# Fitting a nanobody to a C2 domain-containing protein

A tyrosine sits on a strand of our target, a C2 domain-containing protein, with an isoleucine and a valine for neighbors. The site around it mixes greasy side chains with acidic ones.

The target sequence is MENMEKYVVICYAVHEEKIERYKTFDNKKDAYIFVKEDSQNLYKQKSHNSDDDWNAKIDFTCGDDGVAYLSVDDKEYIWTWEVIEIN

The starting binder, a nanobody, is EVQLVESGGGLVQAGGSLRLSCAASGFSIGPNFMGWYRQAPGKQRVVVASILGEIYPKYPDSVKGRFTISRDNAKNTVYLQMNSLKPEDTAVYYCAKLSFILQEALHWGQGTQVTVSS

Predicted starting complex, target first:
Amino acid sequence: MENMEKYVVICYAVHEEKIERYKTFDNKKDAYIFVKEDSQNLYKQKSHNSDDDWNAKIDFTCGDDGVAYLSVDDKEYIWTWEVIEIN
Amino acid sequence: EVQLVESGGGLVQAGGSLRLSCAASGFSIGPNFMGWYRQAPGKQRVVVASILGEIYPKYPDSVKGRFTISRDNAKNTVYLQMNSLKPEDTAVYYCAKLSFILQEALHWGQGTQVTVSS
């Protein structure tokens, strides 16, 4: 019963065509929480609190369905998060 | 539950235009990879537009320049603007929620019929 991991969260770096990071979970709820936290953390890292012109070049959306999207520098850097079920 | 409901299909003359709508529920379209597919009678379902975020639309050559995918995140709705319609565009059109990583459709709508008369 120790091998009950059923989900992987993948943060995919679209601009580099590679997986940036991943983490496995035994339940969907924790995977969805990780998508929200990890995407929001990266969004904070890329945001400049006092730079409205820079922040206008950022597009961030995070859903409740285990999917998130972040683009930075007017689409030069793009990440997507998905939850994939492991069989 | 993920649901996708297409509307806006109908009969149109060649050279005409239609705008299809896809109302999504059970998830937010904003972060999702979304697409439009069509299936002509006796043919396989094929992609005619896809989009990741607001700014990365892709189209096959058969519809490029004539079809435009867009979204309205506030209405949770995806659109397909189809211009310069041809009889070969006649098909059932489906909205889809896609996996970008797996490059495949995860959920389909029920479809809306588009018929282009010559």

None of these binders has been made or tested, so all structures and binding effects are predictions. Residues are numbered sequentially along each chain, without an antibody scheme. Each variant modifies the working design, meaning the best so far.

1. Q: In the binder's CDR3 loop, Phe100 rests against target Tyr12 and Val14, and its backbone hydrogen-bonds to target Glu82. True or false: Phe100→Ile would outperform the starting design?

A: False, it is predicted to do far worse. No reliable bound arrangement emerges, suggesting that a branched side chain cannot replace the flat ring.

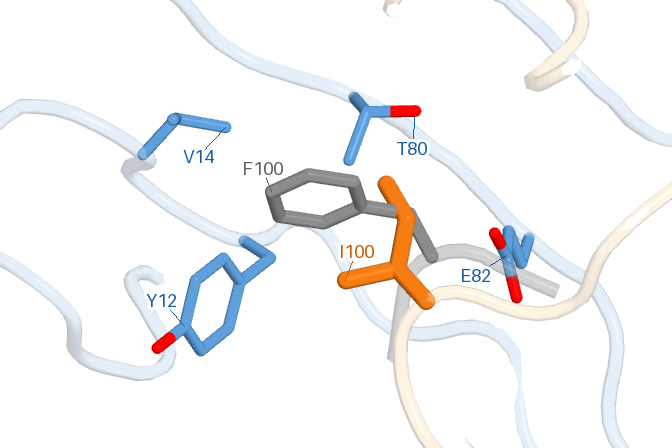
Phe100→Ile overlaid on the earlier pose, with the old side chain gray, the new one orange, and target Tyr12, Val14, Thr80 and Glu82 blue. Only one of the repeated predictions is pictured each time, with dashes for its possible hydrogen bonds; the text follows the consensus of the predictions, so the two can differ.

2. Q: Binder Phe33, in CDR1, has no consistent contact with the target. Does Phe33→Tyr leave affinity unchanged?

A: No, predicted affinity rises sharply, and this becomes the working design. Tyr33 adds a hydroxyl but has no consistent target contact either, so contacts do not explain the gain.

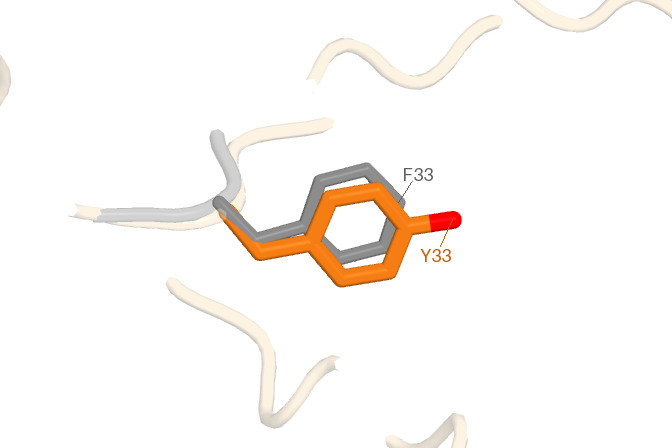
Phe33→Tyr, with no target residue close enough to draw.

3. Q: Binder Phe100 now touches target Thr80 as well as Tyr12 and Val14. What does Phe100→Thr do to the strength of the complex?

A: It greatly weakens the modelled complex, leaving the binder's placement uncertain. Small, polar threonine probably covers too little of this greasy patch.

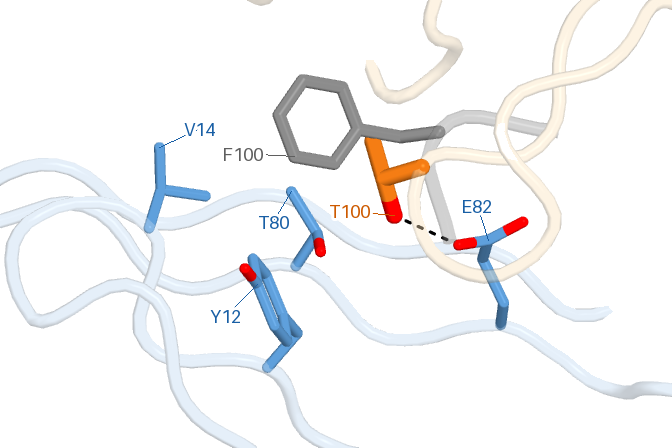
Phe100→Thr beside target Tyr12, Val14, Thr80 and Glu82.

4. Q: Ser99, in CDR3, hydrogen-bonds to target Glu82. Is Ser99→Arg expected to keep, gain or lose binding?

A: It is expected to lose a great deal, and no convincing fit appears. Arginine could pair with glutamate in principle, but may be too long for this spot.

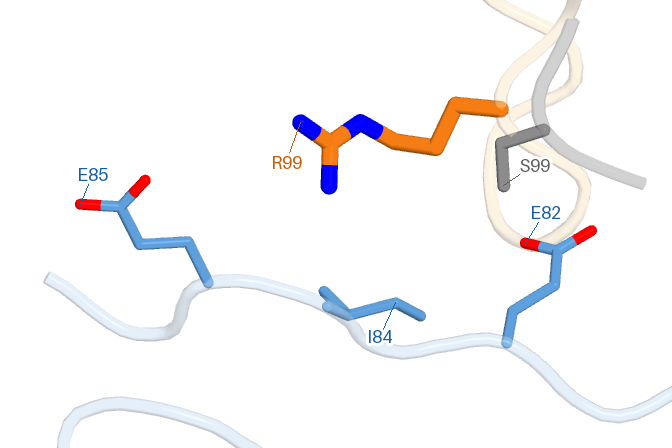
Ser99→Arg overlaid on the earlier pose, beside target Glu82, Ile84 and Glu85.

5. Q: What should we expect from Phe100→Leu, where the binder's ring meets target Tyr12, Val14 and Thr80?

A: Much weaker predicted binding. Leu100 still touches target Tyr12 and Val14 and keeps the backbone bond to Glu82, but loses Thr80. Being hydrophobic seems insufficient without the ring's breadth.

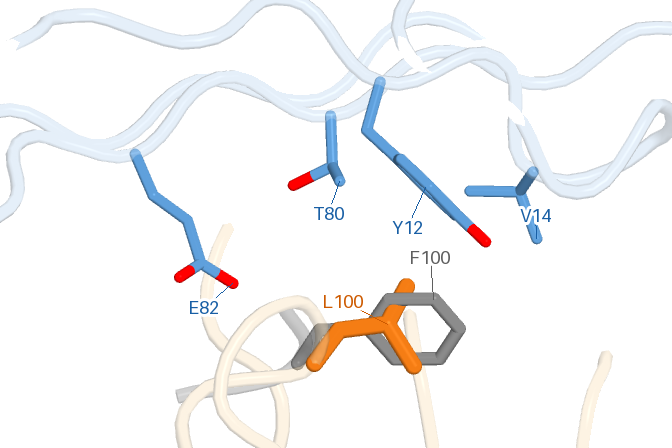
Phe100→Leu beside target Tyr12, Val14, Thr80 and Glu82.

6. Q: Gly53, in CDR2, just grazes target Tyr69. Can I order Gly53→Phe without worrying about losing binding?

A: No, predicted binding drops steeply, and the binder finds no dependable position. There may be no room for a ring, or the loop may need glycine's backbone freedom.

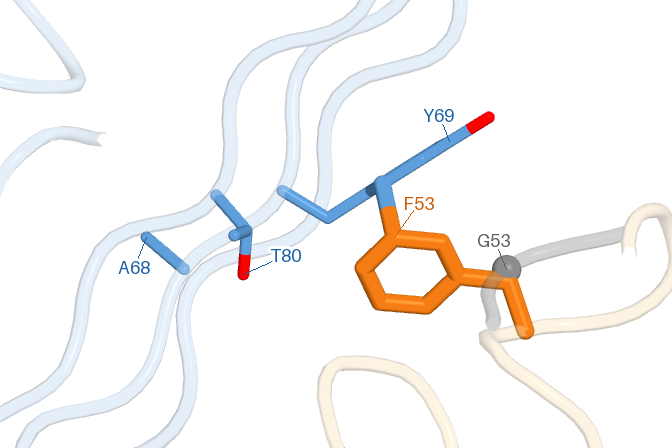
Gly53→Phe beside target Ala68, Tyr69 and Thr80.

7. Q: True or false: Phe100→Met, replacing the binder's ring against target Tyr12, Val14 and Thr80, would outperform the working design?

A: False, computed binding is far poorer, with no trustworthy docking arrangement. Flexible methionine probably cannot supply a rigid aromatic face's packing.

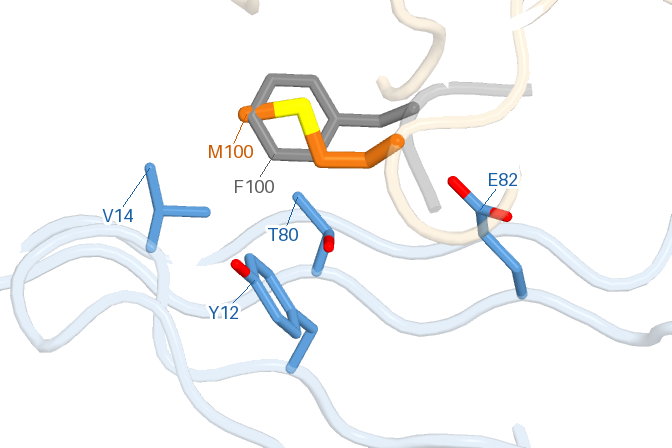
Phe100→Met beside target Tyr12, Val14, Thr80 and Glu82.

8. Q: Tyr56, in CDR2, lies against target Val14 and Ile78. Does Tyr56→Phe leave affinity intact?

A: No, predicted affinity falls sharply. Phe56 touches the same residues, so the hydroxyl appears to matter for a reason the contacts do not reveal.

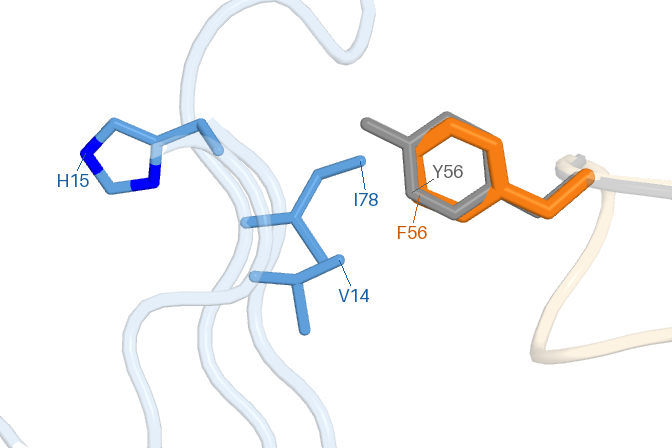
Tyr56→Phe beside target Val14, His15 and Ile78.

9. Q: Glu54, in CDR2, sits near another negative charge, target Asp59. What does Glu54→Tyr do to the strength of the complex?

A: Nothing notable in the prediction, so Glu54 stays. Tyr54 only brushes target Asp59. Either the repulsion costs little, or something offsets its removal.

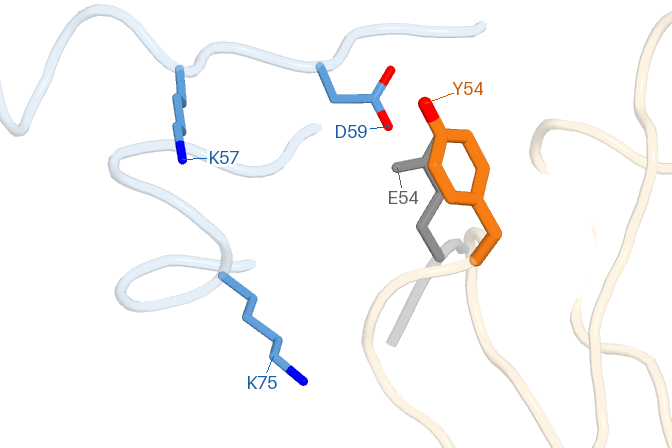
Glu54→Tyr beside target Lys57, Asp59 and Lys75.

10. Q: With Tyr33 in the binder, Phe100 covers target Tyr12, Val14 and Thr80. Is Phe100→Ile expected to keep, gain or lose binding in this background?

A: A large loss is expected again, with no clear bound position. Tyr33 apparently cannot compensate for the missing ring.

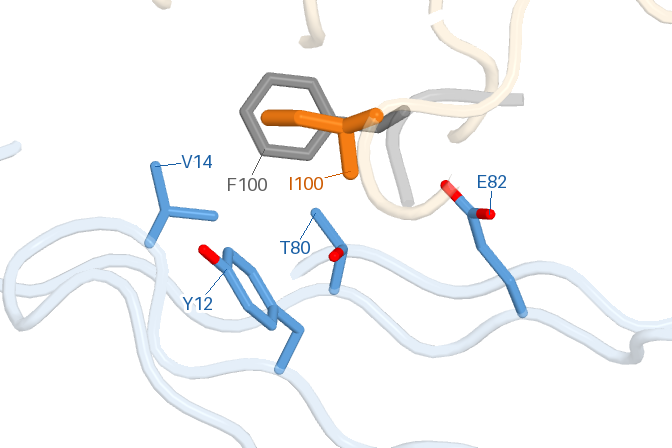
Phe100→Ile beside target Tyr12, Val14, Thr80 and Glu82.

11. Q: Leu98, in CDR3, makes no lasting target contact. What should we expect from Leu98→Met, if anything?

A: Stronger predicted binding, and the swap joins the working design. Met98 grazes target Glu82, which hardly explains the gain. Its flexible chain might help the loop settle.

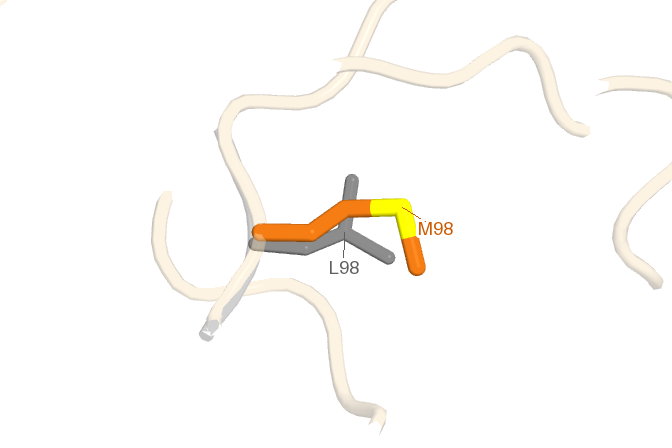
Leu98→Met, with no target residue close enough to draw.

12. Q: Phe27, in CDR1, lightly touches target Asp65. Can I order Phe27→Gly without risking binding?

A: No, binding is predicted to drop. Gly27 has no consistent target contact, and binder Asn32 loses its hydrogen bond to target Asp65. The ring may brace the loop that positions Asn32.

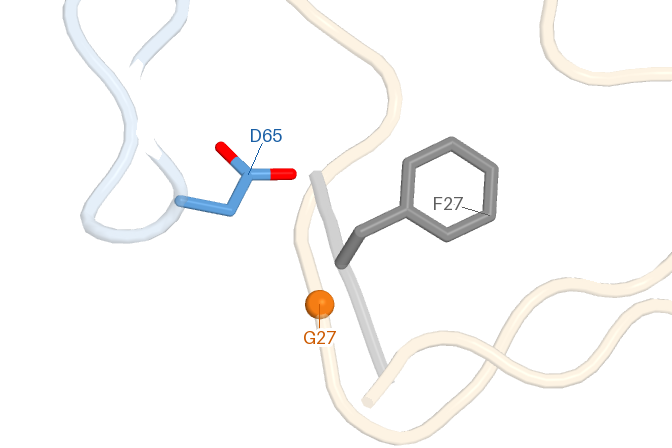
Phe27→Gly beside target Asp65.

13. Q: Ile55, in CDR2, leans on target Lys75 and Ile78. True or false: Ile55→Thr would outperform the working design?

A: True, it is predicted to bind better, and the swap is carried forward. Thr55 keeps target Ile78 and trades Lys75 for Tyr69. A smaller, partly polar branch may sit more comfortably beside that tyrosine.

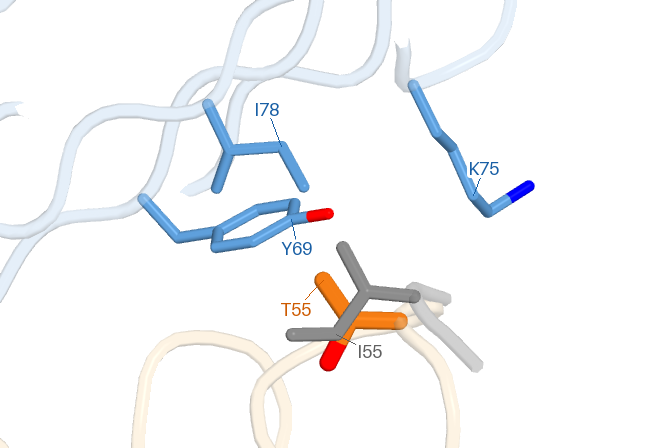
Ile55→Thr beside target Tyr69, Lys75 and Ile78.

14. Q: Binder Glu54, still near target Asp59, now also touches target Lys75. Does Glu54→Gln leave affinity intact?

A: Yes, predicted affinity is about the same, and Glu54 stays. Neutral Gln54 rests against target Asp59 and gives up Lys75, so relief from repulsion may be balanced by losing a favorable neighbor.

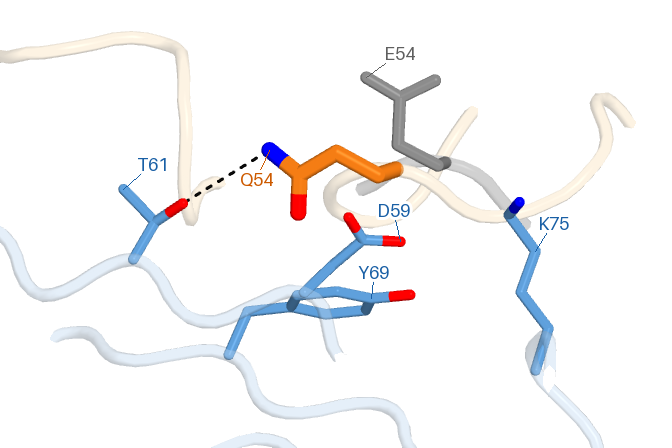
Glu54→Gln beside target Asp59, Thr61, Tyr69 and Lys75.

15. Q: Asn32, in CDR1, hydrogen-bonds to target Asp65 and touches Val67. What does Asn32→Pro do to the strength of the complex?

A: It severely weakens the modelled complex. Pro32 meets target Val67 and Tyr69 but cannot donate the hydrogen bond, and binder Pro31 loses target Thr61, Val67 and Ala68. Binder Ile29 and Leu52 gain contacts with target Thr61 and Val14, respectively, apparently too little to repay the disruption.

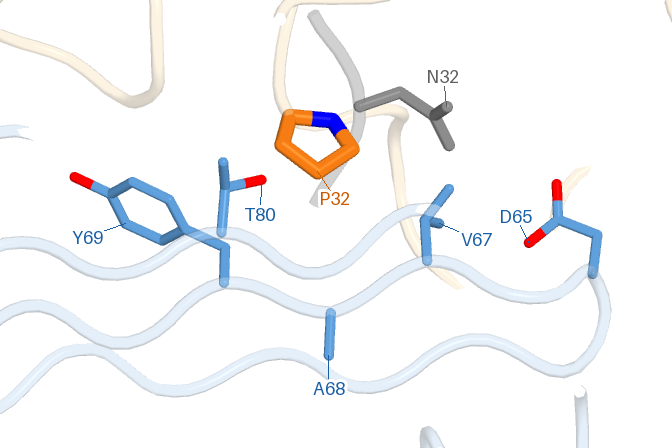
Asn32→Pro beside target Asp65, Val67, Ala68 and Tyr69.

16. Q: Pro31, in CDR1, nestles against target Thr61, Val67 and Ala68. Is Pro31→Phe expected to keep, gain or lose binding?

A: It is expected to lose heavily. Phe31 lies against target Thr61, Cys62 and Gly63, while binder Lys97 loses its salt bridge to target Asp65. The larger ring probably shifts how the binder sits.

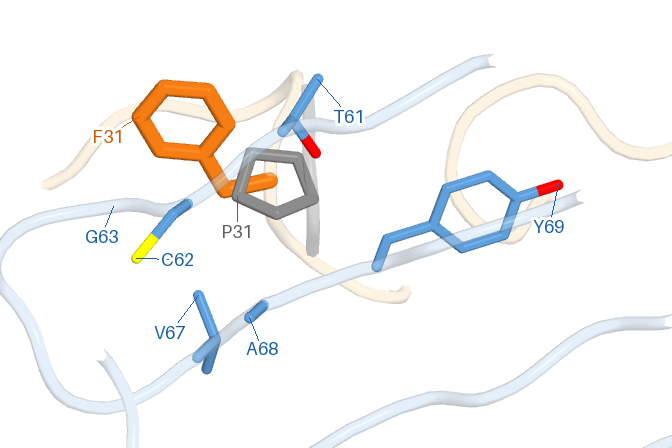
Pro31→Phe beside target Thr61, Cys62, Gly63, Val67 and Ala68.

17. Q: Gly30, in CDR1, skims target Thr61. What should we expect from Gly30→Tyr?

A: Weaker predicted binding. Tyr30 presses on target Thr61, and binder Pro31 gains target Tyr69. However, binder Glu54 leaves target Asp59 and Lys75, and binder Lys97 loses its salt bridge to target Asp65. That bridge likely outweighs the added packing.

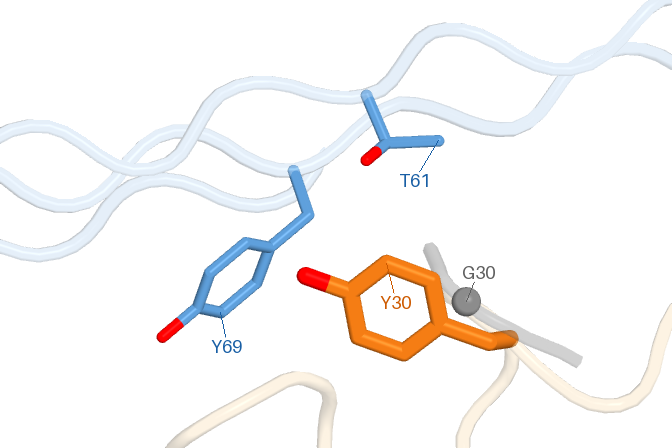
Gly30→Tyr beside target Thr61 and Tyr69.

The best design carries Phe33→Tyr + Ile55→Thr + Leu98→Met. It is predicted to bind far better than the start, with a confidently modelled interface.

Its sequence is EVQLVESGGGLVQAGGSLRLSCAASGFSIGPNYMGWYRQAPGKQRVVVASILGETYPKYPDSVKGRFTISRDNAKNTVYLQMNSLKPEDTAVYYCAKMSFILQEALHWGQGTQVTVSS

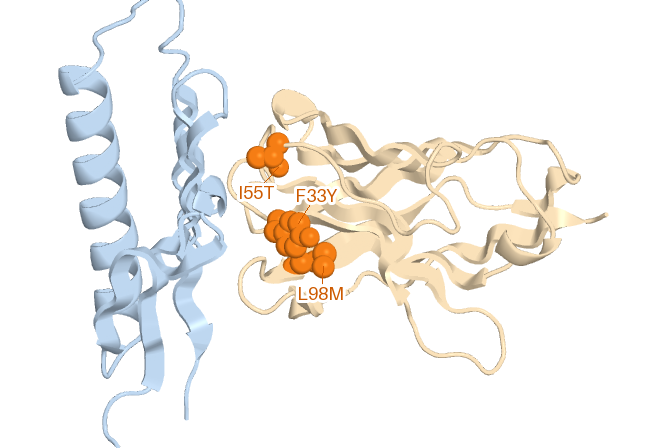
The final complex, with the target pale blue, the binder pale orange, and binder Tyr33, Thr55 and Met98 as orange spheres.

So what does this target want? In CDR3, the predictions favor an aromatic Phe100 over target Tyr12, Val14 and Thr80, with hydrophobic Ile101 and Leu102 reaching target Ile84. The acidic residues take well-placed partners: binder Ser99 for target Glu82, and binder Asn32 and Lys97 for target Asp65.

Elsewhere in the binder, the predictions favor compact Pro31 against target Val67, small Thr55 joining Leu52 against target Tyr69, and a hydroxyl-bearing Tyr56. Binder Tyr33 and Met98 help despite little or no direct contact, while position 54 tolerates both tyrosine and glutamine.

They argue against nonaromatic replacements for binder Phe100, extra bulk at positions 30, 31, 53 and 99, proline at 32 and glycine at 27. New packing looks like a poor trade whenever it costs a polar link to target Asp65.